A protein surface that mixes hydrophobic side chains, charges and exposed backbone poses a chemical problem: a binder must cover the greasy parts while replacing the water it strips from the polar ones. Here that surface belongs to a Roadblock/LC7 domain containing protein from Trichomonas vaginalis, and the binder is an antibody Fv. All structures and binding effects described here are inferred by computation, and none has been observed experimentally.

Target sequence: MSDIDAVLKNFGAQPGVIGSMVLKLNGQTVKSTFSDQETLKYAGLITEFVRKAKSSLENTLVSSPLNVIRIRSHKNEIIITPDNDYLLVVVQDASASP

Starting antibody: VH: EVQLQQSGPELVRPGASMKISCKASGYTFTGYRMNWVKQSHGKNLEWIGLIHGDGYGISYNQKFKGKATLTVDKSSSTAYMELLSLTSEDSAVYYCAREKTSITGPNRIDYWGQGTTLTVSS VL: QAVVTQESALTTSPGETVTLTCRSSTGAVADRYWANWVQEKPDHLFTGLIGGDTIRIPGVPARFSGSLIGDKAALTITGAQTEDEAIYFCALVYKKRAVFGGGTKLTVL

Predicted starting complex, target first:
Amino acid sequence: MSDIDAVLKNFGAQPGVIGSMVLKLNGQTVKSTFSDQETLKYAGLITEFVRKAKSSLENTLVSSPLNVIRIRSHKNEIIITPDNDYLLVVVQDASASP
Amino acid sequence: EVQLQQSGPELVRPGASMKISCKASGYTFTGYRMNWVKQSHGKNLEWIGLIHGDGYGISYNQKFKGKATLTVDKSSSTAYMELLSLTSEDSAVYYCAREKTSITGPNRIDYWGQGTTLTVSS
Amino acid sequence: QAVVTQESALTTSPGETVTLTCRSSTGAVADRYWANWVQEKPDHLFTGLIGGDTIRIPGVPARFSGSLIGDKAALTITGAQTEDEAIYFCALVYKKRAVFGGGTKLTVL
């Protein structure tokens, strides 16, 4: 758990990062820099999205595990990185991405 | 219900340091950013910096690096700004202002403290 | 390093529509900034009005609206009231930084 705090601290130091959170695949929030309401809403949406993406892609992209999902909205980018039983979710300014 | 209650006015001598507090209530402190703003010369606003309520995100205006230090106390939901080596140019009204971050939408600066007047006199 | 420019003063009348603008020296506001608008009334009473270019802060009257017009951010007051006489600041937010404009003194006569 101290490793999670260190990860959030490192992302918080980056100028383009708006916020981050660590989720379990079951939708539970481990830690979040966002409001409780926004965290609760998006924890569920993101974990459901990732589960469906994995299922769909594993049926068509055998032996190619899902490493990262990038979602770009108006001025934000959501980067989702699965790591074992956890999801690292980083939200950053879209202009900070190539 | 969101309230930002700042510490009271201060009269200090040149060369001293002083710390302004901003106590937050009505929301979960660690899920929001706190901005600090200086108002001098009657009307002008200068952004000093921000700190995330969890303590892990700090950003300063280059002009105020070495002058201002931002901290938080999560247990009391309080943000602090310490001003160092005070001069008459530091006499101003200082504000804290909350910033709501968003996953899919824009960040917003929404609620402001009542201000803290600092007078530096010799 | 950005300079944020606002009109220094504007005069309107009750019932009229007035638009305040906010421009960045570093390019179009829409390209990289979120515009925020804050009202200052005597004595040092600051009220957030608009954030994220267009989002009205809860409790702010519907006559206040935010938009992007060309390269600028804009605050429009539709049907100005005498109590709207105040100073209005624009703040442009980019990454973990913000820059304030010089403020617009709105007079309602």

HC and LC mark the antibody's heavy and light chains, each numbered sequentially. Every round makes a replacement in the template, the best design up to that point.

The first round tries HC H52N in CDR-H2, where the histidine rests against target T33 and hydrogen-bonds to its backbone. Predicted binding is weaker. Asparagine keeps no steady contact, so although it can form hydrogen bonds, it probably lacks the reach and flat surface of the ring.

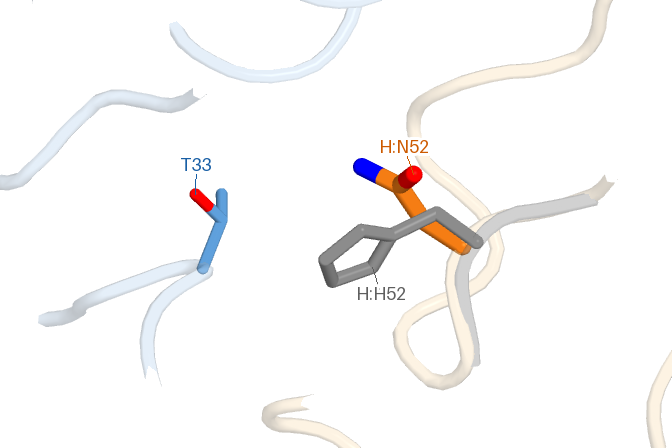
HC H52N beside target T33, with the old side chain gray, the new one orange and target residues blue. These views use one predicted model apiece and draw its polar contacts as dashes; the discussion ignores those that don't recur across predictions.

HC T104F, in CDR-H3, replaces a threonine that touches and hydrogen-bonds to target Y42. Predicted binding is essentially unchanged. Phenylalanine lies against target Y42 and I78, but the hydrogen bond goes and HC I103 loses its own contact with I78. The gains and losses may simply cancel.

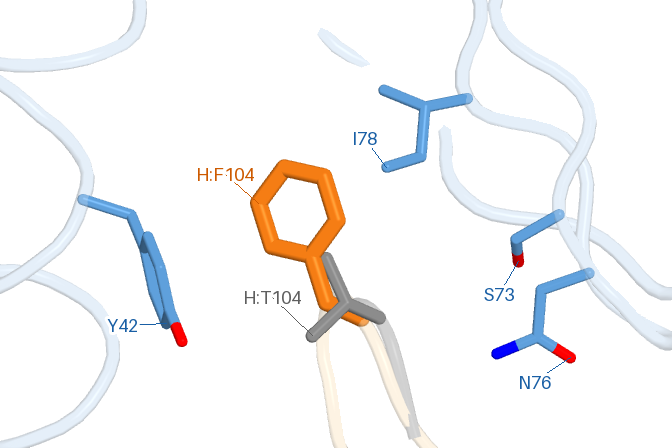
HC T104F with target Y42, S73, N76 and I78.

HC D54N removes the charge from a CDR-H2 aspartate that only grazes target T33. The computed effect is neutral. Asparagine makes the same marginal contact, which suggests that the charge matters little here.

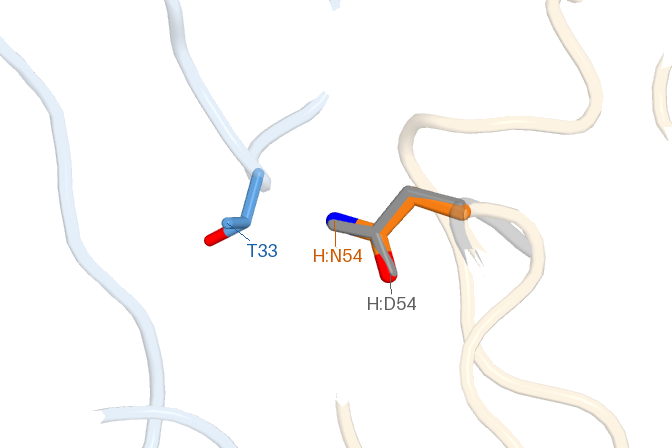
HC D54N near target T33.

In CDR-H3, HC N107V replaces an asparagine that just brushes target I18. The result is a predicted gain, and this design becomes the template. Valine itself has no steady target contact, but its neighbors shift. HC R33 now leans on target I18, HC I103 reaches target M21 while leaving I78, and a backbone hydrogen bond to target N76 passes from HC I103 to HC T104. The benefit is probably indirect, perhaps through the shape of the loop.

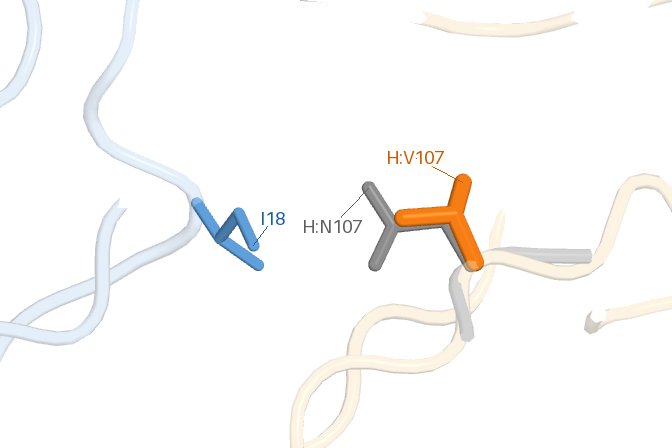
HC N107V near target I18.

HC K100D reverses the charge of a CDR-H3 lysine that skims target S35, Q37 and E38. Predicted binding is much weaker, and the template stands. Aspartate makes no lasting contact, and HC T101 loses touch with target F34. A negative charge near the acidic E38 is plausibly repelled, and the loop may also miss the lysine's support.

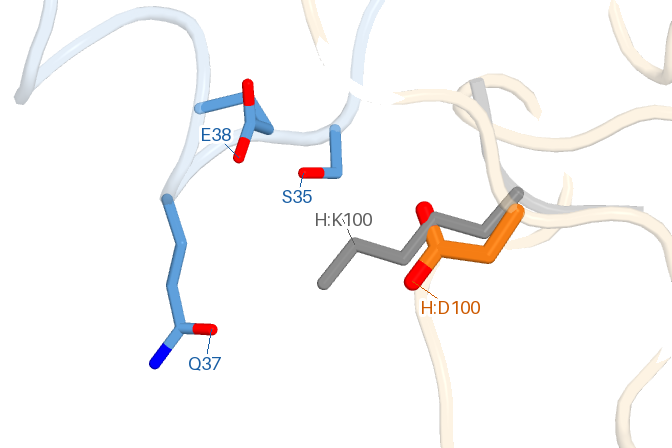
HC K100D with target S35, Q37 and E38.

HC S102I alters a CDR-H3 serine that, in this template, lightly touches target I18, F34, E38 and V91. There is a large predicted loss. The model cannot place the antibody with confidence, so no new contacts can be read. One possibility is that this spot needs a small polar side chain, despite its hydrophobic neighbors.

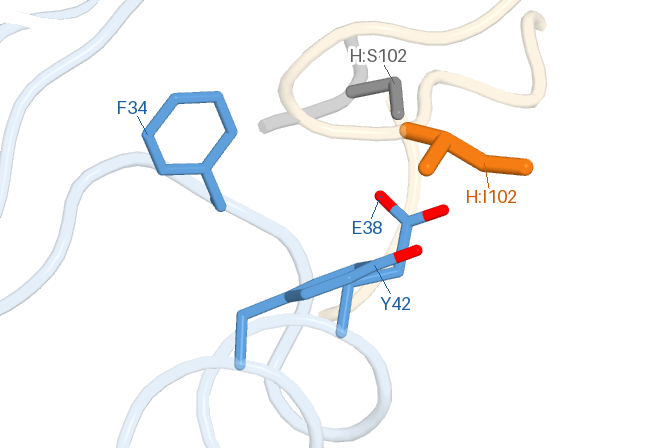
HC S102I with target F34, E38 and Y42.

LC Y94R, in CDR-L3, exchanges a tyrosine lying against target D93 for arginine. This is computed to be unfavorable. Arginine hydrogen-bonds to target S95 and forms no salt bridge with D93, while LC K95 loses contact with target P15 and LC K96 its bond to the target V17 backbone. The ring may help position this loop.

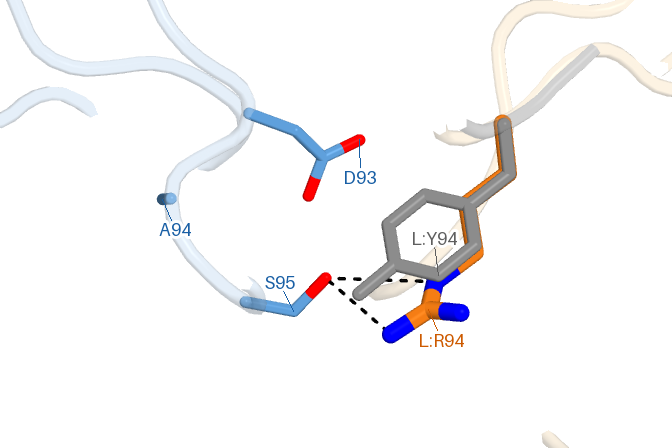
LC Y94R with target D93, A94 and S95.

LC K96M replaces a CDR-L3 lysine that hydrogen-bonds to the backbone of target G12, Q14 and V17. The variant is predicted to bind far more weakly. Methionine touches target P15 and makes a backbone-to-backbone bond with it, but the lysine's bonds are gone. An ammonium group can donate to several carbonyl oxygens at once, a job that methionine's similarly long side chain cannot take over.

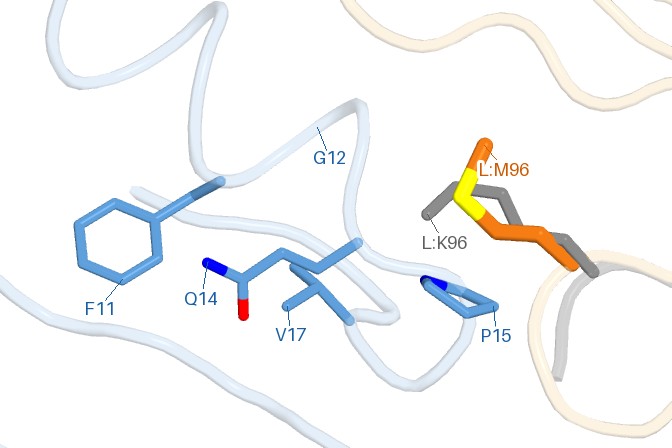
LC K96M with target F11, G12, Q14, P15 and V17.

HC S102A strips the hydroxyl from the serine that grazes target I18, F34, E38 and V91. The predicted loss is large. Alanine still brushes F34, E38 and V91, but HC T101 leaves F34 and LC K96 loses its bond to target V17. Since alanine adds no bulk, crowding cannot be the whole story at this position. The hydroxyl, which bonds to target E38 in the starting design, probably matters.

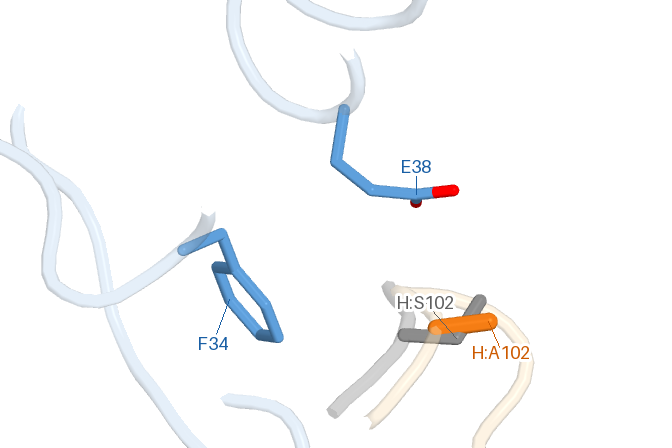
HC S102A with target F34 and E38.

HC K100N puts a neutral amide in place of the lysine at the edge of target S35, Q37 and E38. Predicted binding is weaker, though the drop is smaller than with aspartate. Asparagine has no steady contact, HC R33 loses contacts with target V17 and I18, and HC T101 again leaves target F34. The order of lysine, asparagine, aspartate fits a preference for positive charge, although length may also count.

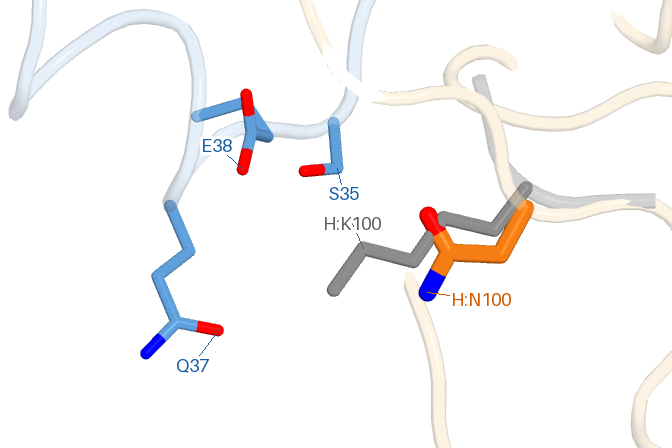
HC K100N with target S35, Q37 and E38.

HC D54L brings a hydrophobic side chain to the position where aspartate grazes target T33. It is computed to be favorable and is carried forward in the template, together with HC N107V. Leucine settles against target K31 and T33, and HC T28 regains close contact with target D36. Lysine's stem and threonine's methyl group offer nonpolar surface, which leucine probably covers better than aspartate or asparagine can.

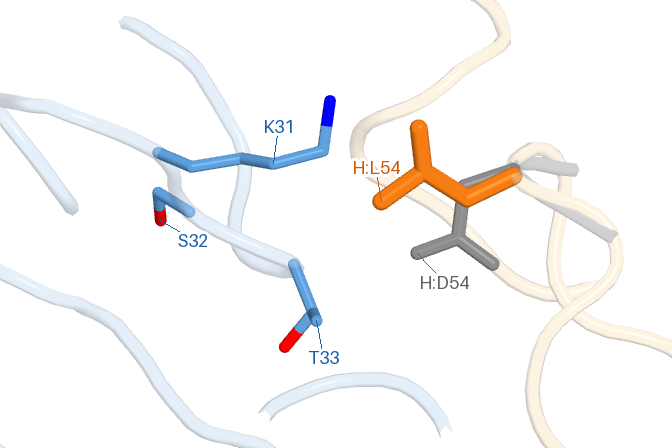
HC D54L with target K31, S32 and T33.

HC R33L, in CDR-H1, replaces an arginine that leans on target I18 and hydrogen-bonds to the backbone of target V17 and I18. A predicted loss follows. Leucine makes no stable contact, and HC T101 slips from target F34. Though V17 and I18 are hydrophobic, it is largely their backbone that this position meets, and that seems to call for a long hydrogen-bond donor.

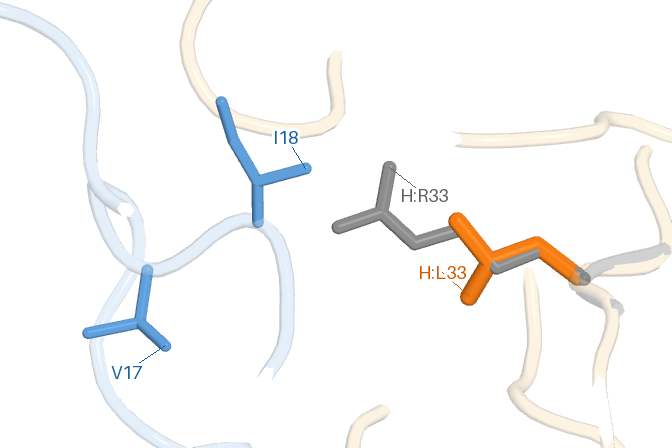
HC R33L with target V17 and I18.

HC Y56N shrinks a CDR-H2 tyrosine that spreads across target L8, K9 and K31. This design is predicted to bind more weakly. Asparagine retains only K9, probably because a small amide cannot cover the leucine and the lysine stems as a ring does.

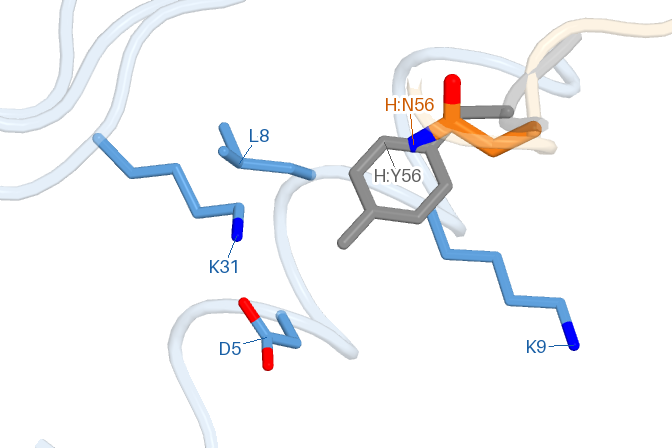
HC Y56N with target D5, L8, K9 and K31.

HC I103Y enlarges a CDR-H3 isoleucine that nestles among target M21, F34, E38 and Y42, with its backbone bonded to E38. The computed effect is strongly unfavorable. Tyrosine keeps the backbone bond and the Y42 contact, but it leaves M21 and F34 for target I46, I78 and V89. The ring apparently fits poorly where isoleucine sits, and its new contacts do not make up for that.

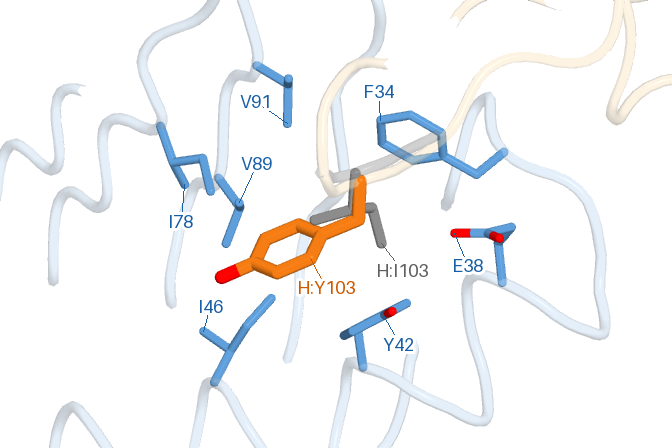
HC I103Y with target F34, E38, Y42, I46, I78, V89 and V91.

LC Y33F removes the hydroxyl from a CDR-L1 tyrosine whose backbone hydrogen-bonds to target K75. Predicted binding holds about level, and the template keeps tyrosine. Phenylalanine makes the same bond, as expected for a contact that does not use the side chain.

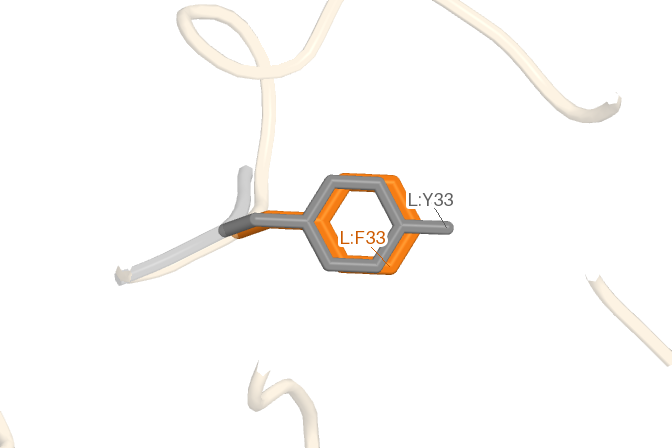
LC Y33F, with no target residue close enough to be drawn.

HC S102R replaces the serine, which in the current template hydrogen-bonds to target E38. Predicted binding is far weaker. Arginine does form a salt bridge with E38, but HC R33 loses contacts with target V17 and I18, and LC D31 loses its bond to target H74. Taken with isoleucine and alanine, this suggests that the position needs both small size and a hydroxyl.

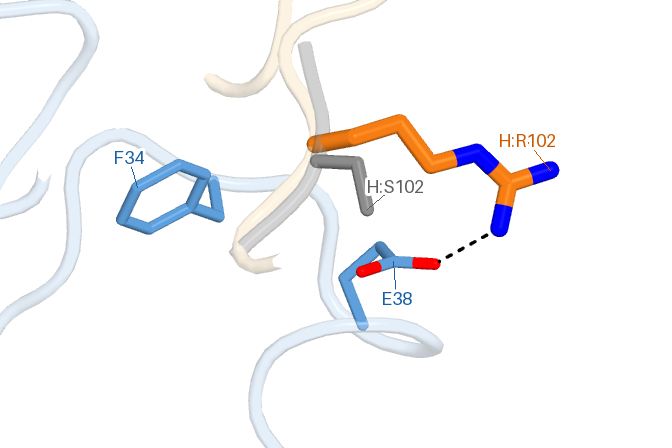
HC S102R with target F34 and E38.

HC Y56F takes the hydroxyl off the tyrosine covering target L8, K9 and K31. There is no clear predicted change, so tyrosine stays. Phenylalanine keeps L8 and K9 and trades K31 for target T33, while HC L54 also loses K31. Set beside the asparagine result, this points to the ring as the useful part.

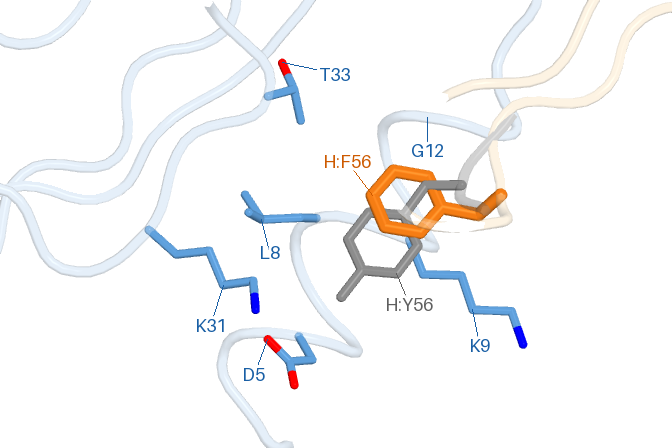
HC Y56F with target D5, L8, K9, G12, K31 and T33.

The best design overall is HC N107V+D54L, which has a confidently modelled interface and a large predicted gain over the starting antibody.

Its sequence: VH: EVQLQQSGPELVRPGASMKISCKASGYTFTGYRMNWVKQSHGKNLEWIGLIHGLGYGISYNQKFKGKATLTVDKSSSTAYMELLSLTSEDSAVYYCAREKTSITGPVRIDYWGQGTTLTVSS VL: QAVVTQESALTTSPGETVTLTCRSSTGAVADRYWANWVQEKPDHLFTGLIGGDTIRIPGVPARFSGSLIGDKAALTITGAQTEDEAIYFCALVYKKRAVFGGGTKLTVL

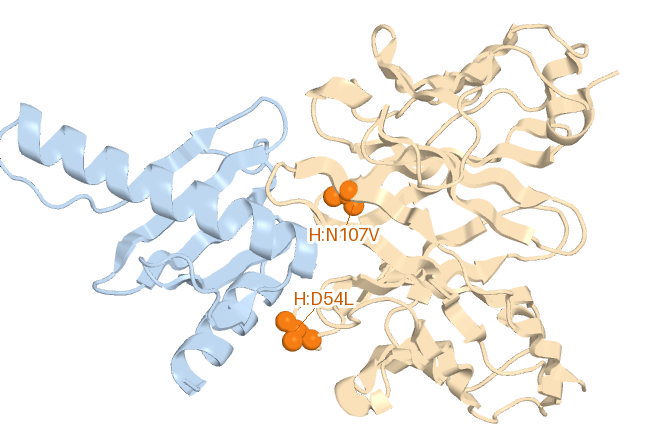
The whole final complex, with the target pale blue, the antibody pale orange and the side chains that differ from the start as orange spheres.

Against this target, the predictions favor a closely fitted CDR-H3, with isoleucine at HC 103 among target M21, F34 and Y42, serine at HC 102 beside target E38, lysine at HC 100 and valine at HC 107. They favor long, positively charged donors at HC 33 and LC 96 for the exposed target backbone between G12 and I18. In CDR-H2 they prefer histidine at HC 52, leucine at HC 54 against target K31 and T33, and an aromatic ring at HC 56 over target L8 and K9. Tyrosine is preferred to arginine at LC 94, while HC 104 and LC 33 tolerate phenylalanine.

The changes to avoid, by these predictions, are added bulk at HC 102 or HC 103, loss of the HC 102 hydroxyl, a negative charge at HC 100, and hydrophobic substitutes for the side chains that bond to the target's backbone.